# Reshaping a minibinder against a DUF4440 protein

The target is a DUF4440 domain-containing protein from Dasania, possibly a single domain of it. The site consists mainly of β-strands, with neighbouring loops, and faces a helical 79-residue minibinder.

Target sequence: MSAANADSKTVDIKGGASDKALQAFKQAIRKKYDLKERAFKENDVMGLVDGFYAKNALLVEEKKVVNGYEQVVKMYEELVPGAKSVGIQSNYTYLSKEGSVGYDYTTFHVSLVDGNEFDLKLLFIWEKINGEWFCISDMYIPGKF

Starting binder: SDDDDDEAAEAFRELLFDKLMEKGLQGISKEDMLEVLREMDDLFDDPEEFQEKVGGSPEERAELREVLREMIAHVEERL

In silico complex, binder last:
């Protein structure tokens, strides 16, 4: 398990979920990120979407939204050919008091097939749906935490 | 201009990022998330503050508000 599992970062849980619930959430979404990292490396568009995003997920782009399964798949079909790999690091993880909604602020390290590399800050908003975590929305800005 | 358009969209997302992160330190719920989104929506009714914090043209402002309104609706449907 990565060192980012809150050992070097303090998560302030003032009236939030229990530490046990937070750690379980962190572990569950880490598995989702591991699969996403592998899917990028293997150019597996369906692996970037299936089991990660809720069916009606809303992804916030610079000037528009991408909403729903078909649009999300099309977006990743356009991104994948240029991407060589992505490394995903959780930086700040918050879980709601009820344990049903979570926020994960991450740093994506992106390597392109043309040799360029850059970092993005991504916020993933997670919801527990029928016992499984799905991303219901995400957004990004340039930079790293 | 095209460069100014990108700057406003980025500034808007940075402001939203910061507000959600601050609320998350308190154990955020869907209701808290919606509160943040609605505070962001209220900013569009204060042109001076919007221009100071976000910038952009009237056309960009309308586009960004539409994005925000879609986010609000998305969260409301899940409550």
């Amino acid at each position: 398990m990565s060192a980012a599992n809150a050992d070097s970062k303090t998560v302030d849980i003032k009236g939030g979920a229990s530490d046990k619930a937070l750690q379980a959430f962190k572990q569950a979404i880490r598995k989702k990120y591991d699969l996403k990292e592998r899917a990028f490396k293997e150019n597996d568009v369906m692996g970037l979407v299936d089991g990660f995003y809720a069916k009606n997920a809303l992804l916030v782009e610079e000037k528009k939204v991408v909403n729903g399964y078909e649009q999300v798949v099309k977006m990743y079909e356009e991104l994948v050919p240029g991407a060589k790999s992505v490394g995903i690091q959780s930086n700040y993880t918050y879980l709601s008091k009820e344990g049903s909604v979570g926020y994960d602020y991450t740093t994506f390290h992106v390597s392109l097939v043309d040799g360029n590399e850059f970092d993005l800050k991504l916020l993933f908003i997670w919801e527990k749906i029928n016992g499984e975590w799905f991303c219901i929305s995400d957004m990004y800005i340039p930079g790293k935490f | 201009s095209d460069d100014d358009d990108d700057e406003a969209a980025e500034a808007f997302r940075e402001l939203l990022f910061d507000k959600l992160m601050e609320k998350g330190l308190q154990g955020i719920s869907k209701e808290d998330m919606l509160e943040v989104l609605r505070e962001m929506d209220d900013l569009f009714d204060d042109p001076e503050e919007f221009q100071e914090k976000v910038g952009g043209s009237p056309e960009e402002r309308a586009e960004l508000r539409e994005v925000l309104r879609e986010m609000i609706a998305h969260v409301e449907e899940r409550l």

All structures and binding effects here are computed predictions, not laboratory measurements. Each step swaps binder residues in the incumbent, the best design so far, and carries forward only if it beats that design.

## 1. p.Leu20Pro/p.Arg78Lys

This pair of swaps is predicted to reduce affinity sharply. Binder Leu20, in helix 1, originally rests on target Leu123, while Arg78, in helix 4, forms a salt bridge with target Glu127. The variant cannot be placed reliably. Proline may disrupt the helix, though the swaps are not separated.

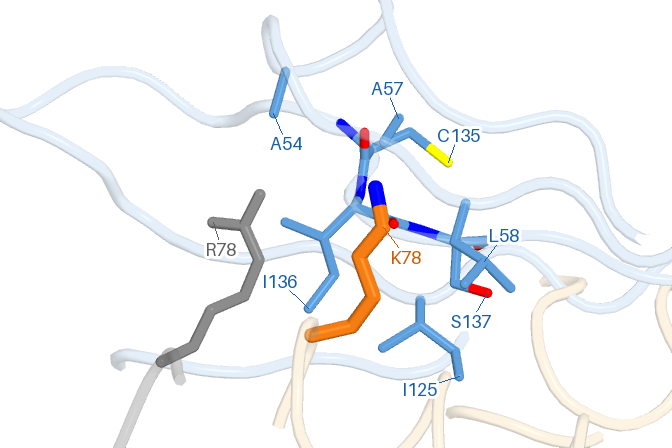
p.Arg78Lys overlaid on the earlier pose near target Leu58 and Ile136, with the old side chain gray, the new one orange and target residues blue. These views use one predicted model apiece and draw its polar contacts as dashes; a bond that most other predictions lack is treated as absent in the text.

## 2. p.Phe17Val/p.Gln26Asn

The model suggests that these swaps leave affinity lower than before. Binder Phe17, in helix 1, nestles among target Tyr105, Leu123, Met139, Ile141 and Phe145, whereas Gln26 only grazes target Lys14. The new pose is uncertain, but valine may be too short for that hydrophobic patch.

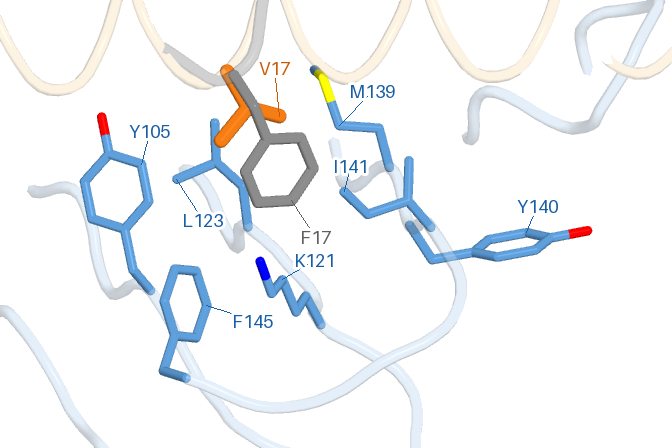
p.Phe17Val beside target Tyr105, Leu123 and Met139.

## 3. p.Met71Ser/p.Glu77Pro

Compared with the incumbent, this variant's predicted binding is worse. In binder helix 4, Met71 lies against target Val60, which serine hardly reaches. Pro77 loses a faint contact with target Asn56 and may distort the helix. Either swap could be responsible.

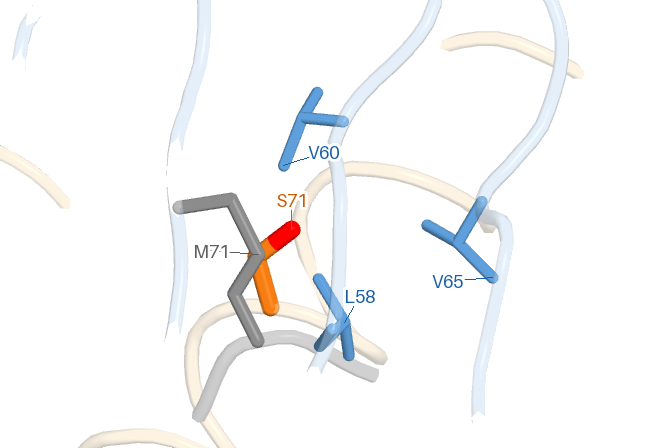
p.Met71Ser beside target Leu58, Val60 and Val65.

## 4. p.Ala9Asn

Predicted affinity holds steady. In binder helix 1, Ala9 touches target Lys63, whereas asparagine meets target Glu62 and hydrogen-bonds to its backbone. The new bond may merely replace one with water. The starting design remains the incumbent.

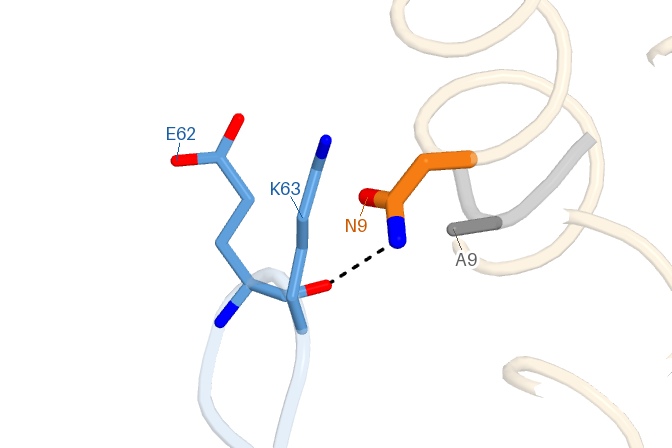
p.Ala9Asn beside target Glu62 and Lys63.

## 5. p.Phe17Arg

In the modelled complex, this is a strongly affinity-reducing change. Phenylalanine's broad contact around target Leu123 and Met139 gives way to no dependable pose at all. Burying a charge among these hydrophobic side chains is probably too costly.

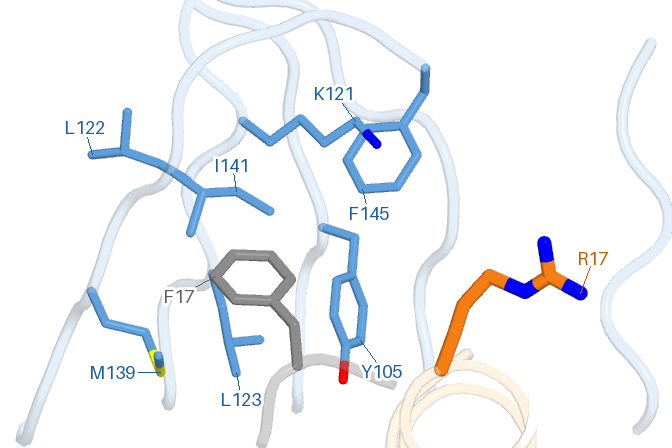
p.Phe17Arg overlaid on the earlier pose near target Tyr105, Leu123 and Met139.

## 6. p.Ile28Ala/p.Ser29Thr

The model puts affinity much higher than before. Both positions lie in the loop after binder helix 1. Ile28 touches target Tyr103, while the smaller alanine reaches target Tyr94 as well. Position 29, previously without a lasting contact, now hydrogen-bonds through its backbone to target Tyr103. Less bulk may let the loop settle closer, though the gain belongs to the pair. Both swaps carry forward.

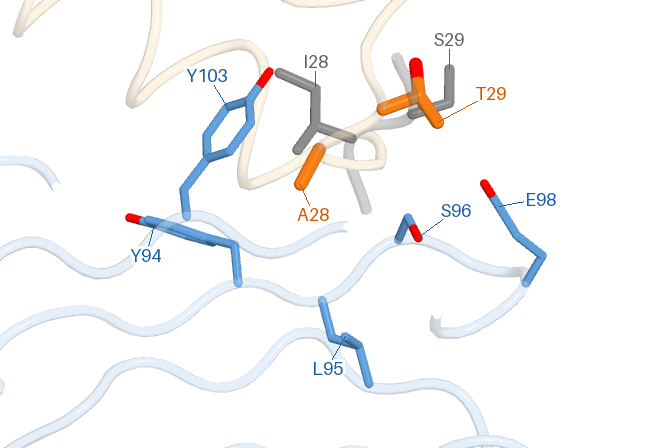
p.Ile28Ala/p.Ser29Thr beside target Tyr94, Leu95 and Tyr103.

## 7. p.Lys30Leu

Against the new incumbent, predicted binding is better. In binder helix 2, Lys30 touches target Val101 and pairs with target Glu127. Leucine gives up that salt bridge but contacts both Val101 and Ile136 of the target, and binder Ala28 gains target Leu95. Hydrophobic packing seems worth more here than the charge pair. Leu30 joins the incumbent.

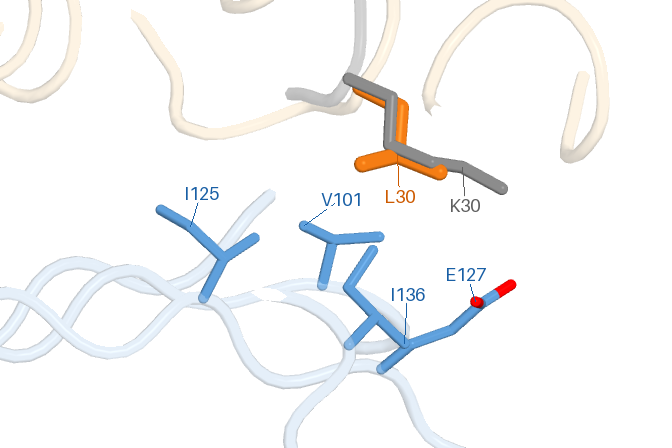
p.Lys30Leu beside target Val101, Glu127 and Ile136.

## 8. p.Leu20Ile/p.Leu25Val

Computed affinity stays about level. In binder helix 1, Ile20 keeps target Leu123 and adds target Tyr103, but Val25 loses leucine's hold on target Ile13 and Tyr94. The effects may cancel, or both may be small. Neither swap is kept.

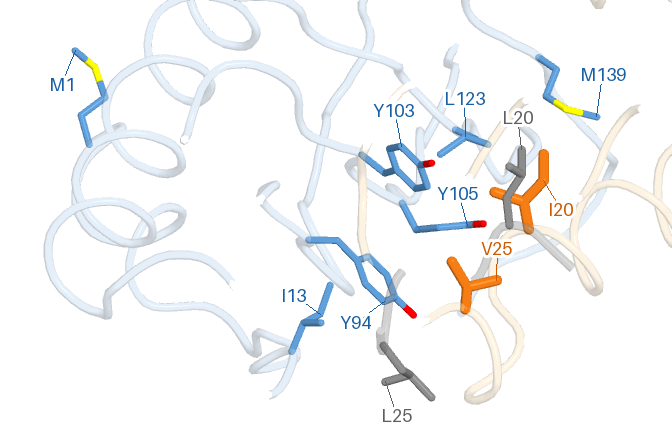
p.Leu20Ile/p.Leu25Val beside target Ile13, Tyr94, Tyr103 and Leu123.

## 9. p.Gly27Tyr/p.Leu30Asn

These swaps are predicted to cut affinity substantially. Polar Asn30 only brushes target Val101 and no longer contacts target Ile136. In the binder loop, Tyr27 finds no stable partner, where glycine skims target Gly15 and Tyr103. Both lost packing and a less flexible loop could contribute.

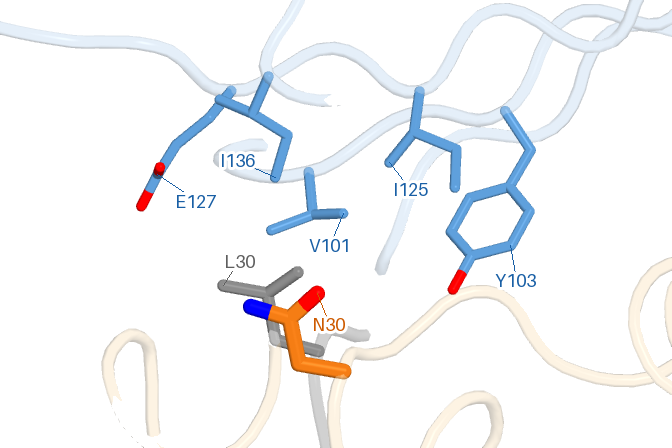
p.Leu30Asn beside target Val101, Tyr103 and Ile136.

## 10. p.Phe17Leu

The model suggests that this swap leaves affinity roughly where it was. Leucine retains target Tyr105, Met139 and Ile141, but loses others, including Leu123 and Phe145. An aromatic ring thus appears dispensable if a sufficiently long hydrophobic side chain replaces it. The incumbent keeps Phe17.

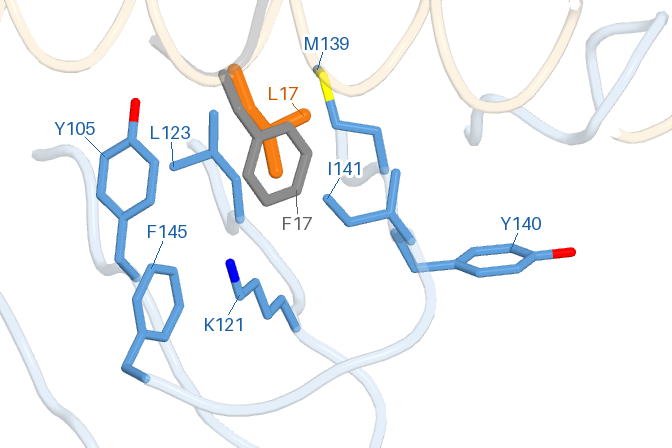
p.Phe17Leu beside target Tyr105, Met139 and Ile141.

## 11. p.Phe17Tyr/p.Ala28Tyr

This variant's predicted binding is far worse than the incumbent's. Binder Tyr17 preserves most of phenylalanine's contacts but loses the backbone hydrogen bond to target Tyr105. Binder Tyr28 keeps target Tyr103 while losing target Tyr94 and Leu95. A crowded loop, a buried hydroxyl at 17, or both may explain the drop.

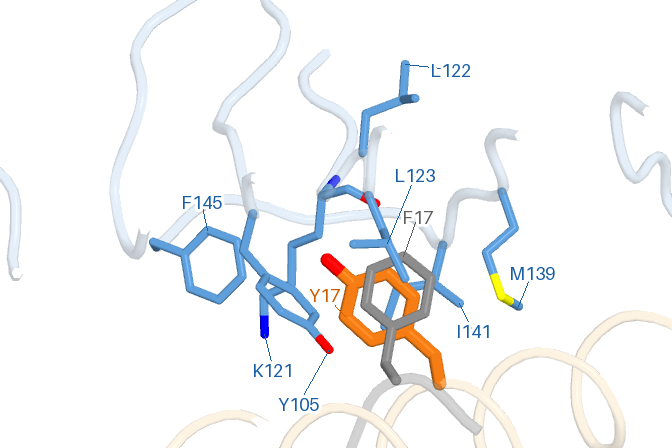
p.Phe17Tyr beside target Tyr105, Leu123 and Phe145.

## 12. p.Met33Ile

Predicted affinity declines. In binder helix 2, Met33 reaches target Ile125 and makes a backbone hydrogen bond to target Tyr103. Isoleucine only leans on that tyrosine, and binder Ala28 loses target Tyr94 and Leu95. The shorter, branched side chain may unseat the neighbouring loop.

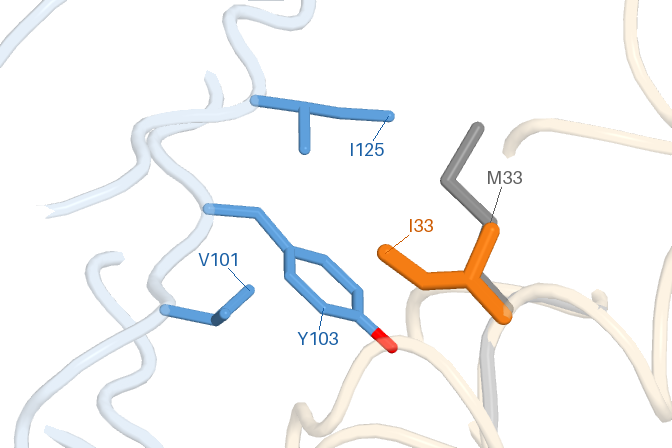
p.Met33Ile beside target Val101, Tyr103 and Ile125.

## 13. p.Met33Lys/p.His74Phe

In the modelled complex, this combination is affinity-reducing. Binder Lys33 still reaches target Ile125, but brings a charge and lacks the hydrogen bond to target Tyr103. In binder helix 4, Phe74 keeps target Leu58 while forfeiting histidine's hydrogen bond to the backbone of target Ile136. This step alone cannot apportion the loss.

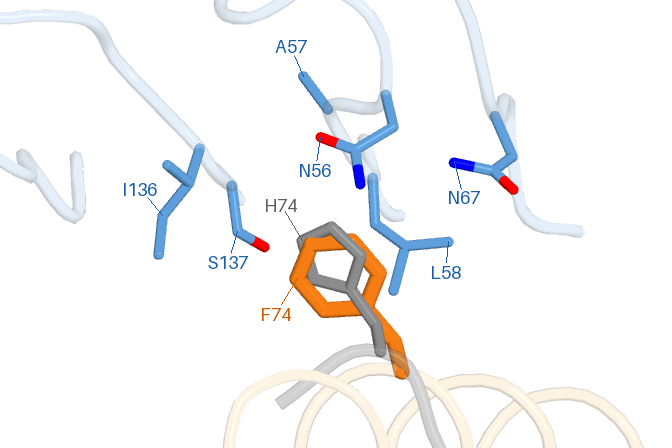
p.His74Phe beside target Ala57, Leu58 and Ile136.

## 14. p.Leu20Glu

The model leaves affinity far lower than before. Binder Leu20 covers target Leu123, and with glutamate no convincing pose emerges. As at position 17, a charge seems ill suited to this hydrophobic surface.

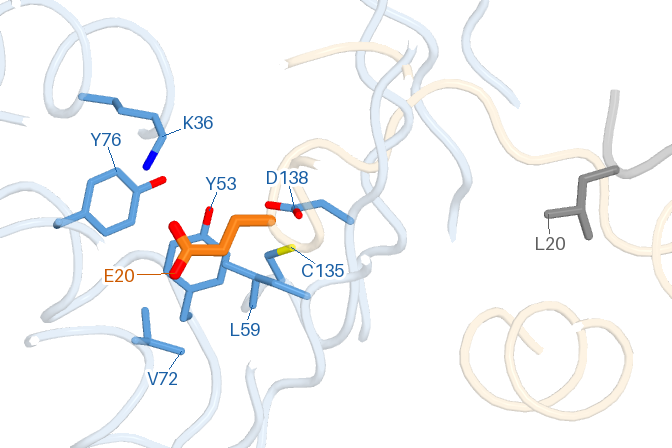
p.Leu20Glu overlaid on the earlier pose, with target Lys36, Tyr53 and Leu59 drawn.

## 15. p.Thr29Ser/p.His74Phe

Predicted binding is about equivalent to the incumbent's, which stays. Binder Ser29 retains the backbone hydrogen bond to target Tyr103, so that bond does not need threonine. Phe74 exchanges histidine's hydrogen bond for added contact with target Asn56 and Ile136. Its apparent tolerance here points toward Lys33 as the liability in step 13.

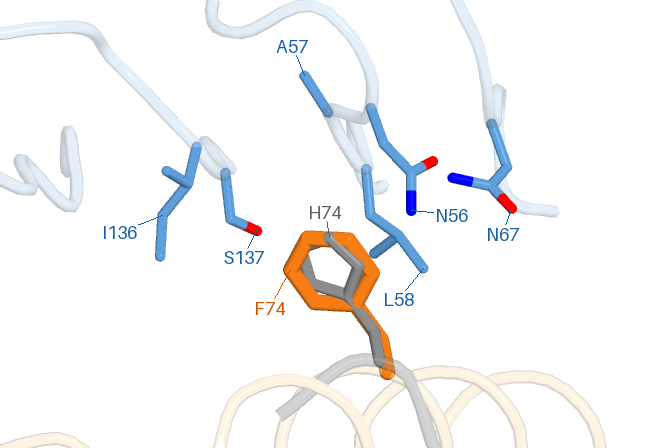
p.His74Phe beside target Asn56, Leu58 and Ile136.

## 16. p.Leu25Gln

Computed affinity is essentially unchanged. Binder Gln25 keeps leucine's contact with target Tyr94 and loses target Ile13, which therefore seems to contribute little. The swap is not retained.

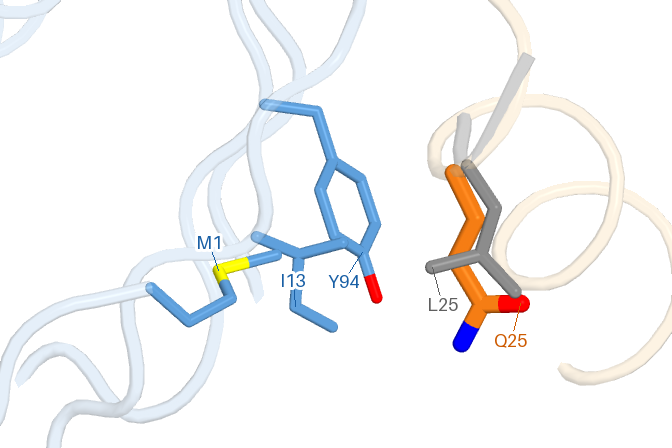
p.Leu25Gln beside target Ile13 and Tyr94.

## 17. p.Gln51Glu/p.Met71Arg

This pair is predicted to reduce affinity greatly. Position 51, in binder helix 3, has no persistent target contact either way. Arg71 keeps target Val60, adds target Leu58, and hydrogen-bonds to target Ser137 and the backbone of target Asp138. Meanwhile, binder helix 1 loses contacts with target Glu62 and Pro142 and a hydrogen bond to target Tyr105. Burying arginine may cost more than its bonds repay, although the swap is not isolated.

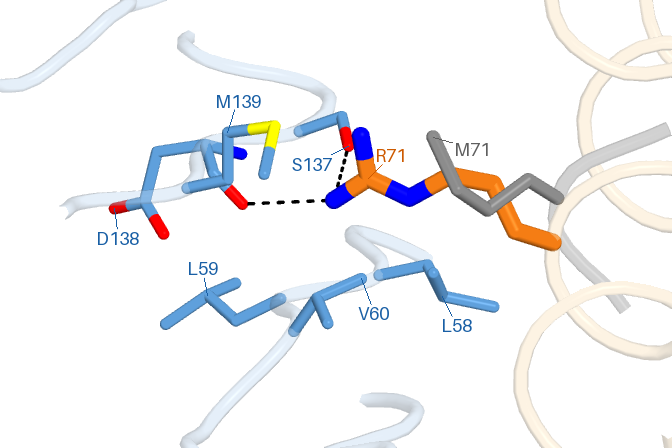
p.Met71Arg beside target Val60, Ser137 and Asp138.

## 18. p.Gly27Met/p.His74Phe

The model suggests that these swaps lower affinity. Binder Met27 makes no lasting target contact, and binder Leu25 loses target Ile13. Phe74 sits as it does in step 15, so replacing glycine is the likelier cause, perhaps by restricting the loop's shape.

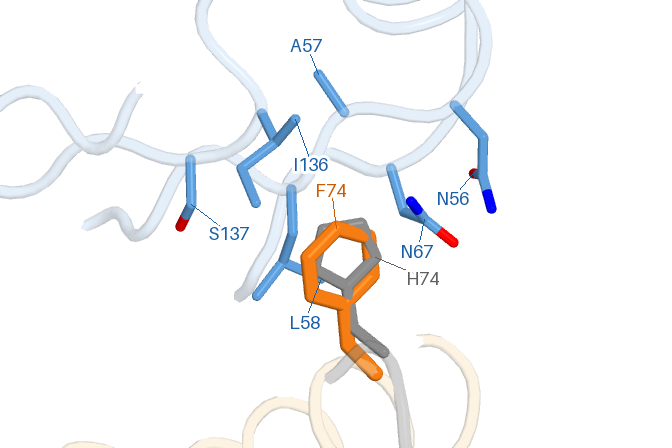
p.His74Phe beside target Asn56, Ala57 and Ile136.

## 19. p.Phe17Met/p.Glu70Gln

Against the incumbent, predicted binding is better. Binder Met17 retains most of phenylalanine's partners, including target Tyr105, Leu123, Met139 and Ile141, while losing Leu122 and Phe145. In binder helix 4, Gln70 touches target Val65 just as glutamate does, and binder Glu60 gains target Lys63. Methionine's flexibility or the removed charge may help, but the contacts do not settle which. Both swaps carry forward.

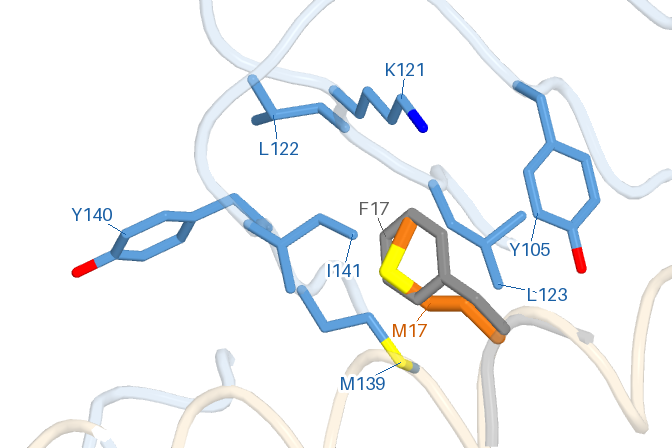
p.Phe17Met beside target Tyr105, Leu123, Met139 and Ile141.

## What this target wants

The best design carries p.Phe17Met/p.Ile28Ala/p.Ser29Thr/p.Lys30Leu/p.Glu70Gln. It is predicted to bind far better than the start, with a confidently modelled interface.

Final binder: SDDDDDEAAEAFRELLMDKLMEKGLQGATLEDMLEVLREMDDLFDDPEEFQEKVGGSPEERAELREVLRQMIAHVEERL

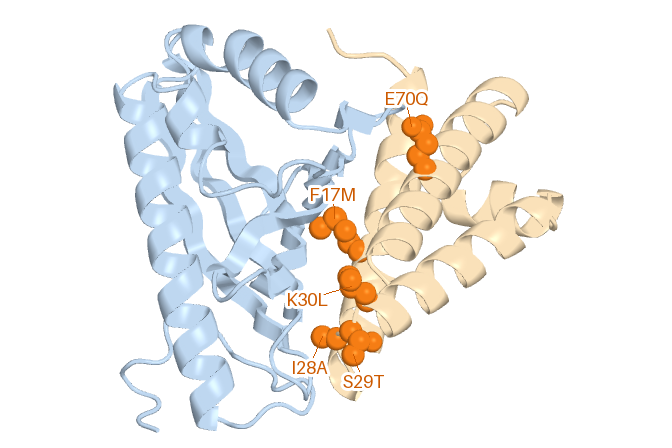
The whole final complex, with the target pale blue, the binder pale orange and side chains differing from the start as orange spheres.

The predictions favor a hydrophobic core at binder positions 17 and 20, covering target Tyr105, Leu123, Met139 and Ile141. Methionine, phenylalanine or leucine suits 17, and leucine or probably isoleucine suits 20.

Around target Tyr94 and Tyr103, they favor a compact binder loop of Gly27, Ala28 and threonine or serine at 29. Next come Leu30 against target Val101 and Ile136, and Met33 reaching target Ile125. Binder Met71, over target Val60, is best left in place, while positions 9, 25 and 74 appear more forgiving.

The predictions disfavor charge at 17 and 20 and isoleucine at 33. Less certainly, because the evidence comes from paired swaps, they also disfavor charge at 33 and 71, bulk at 27 and 28, a short polar residue at 30, and proline within the contacting helices.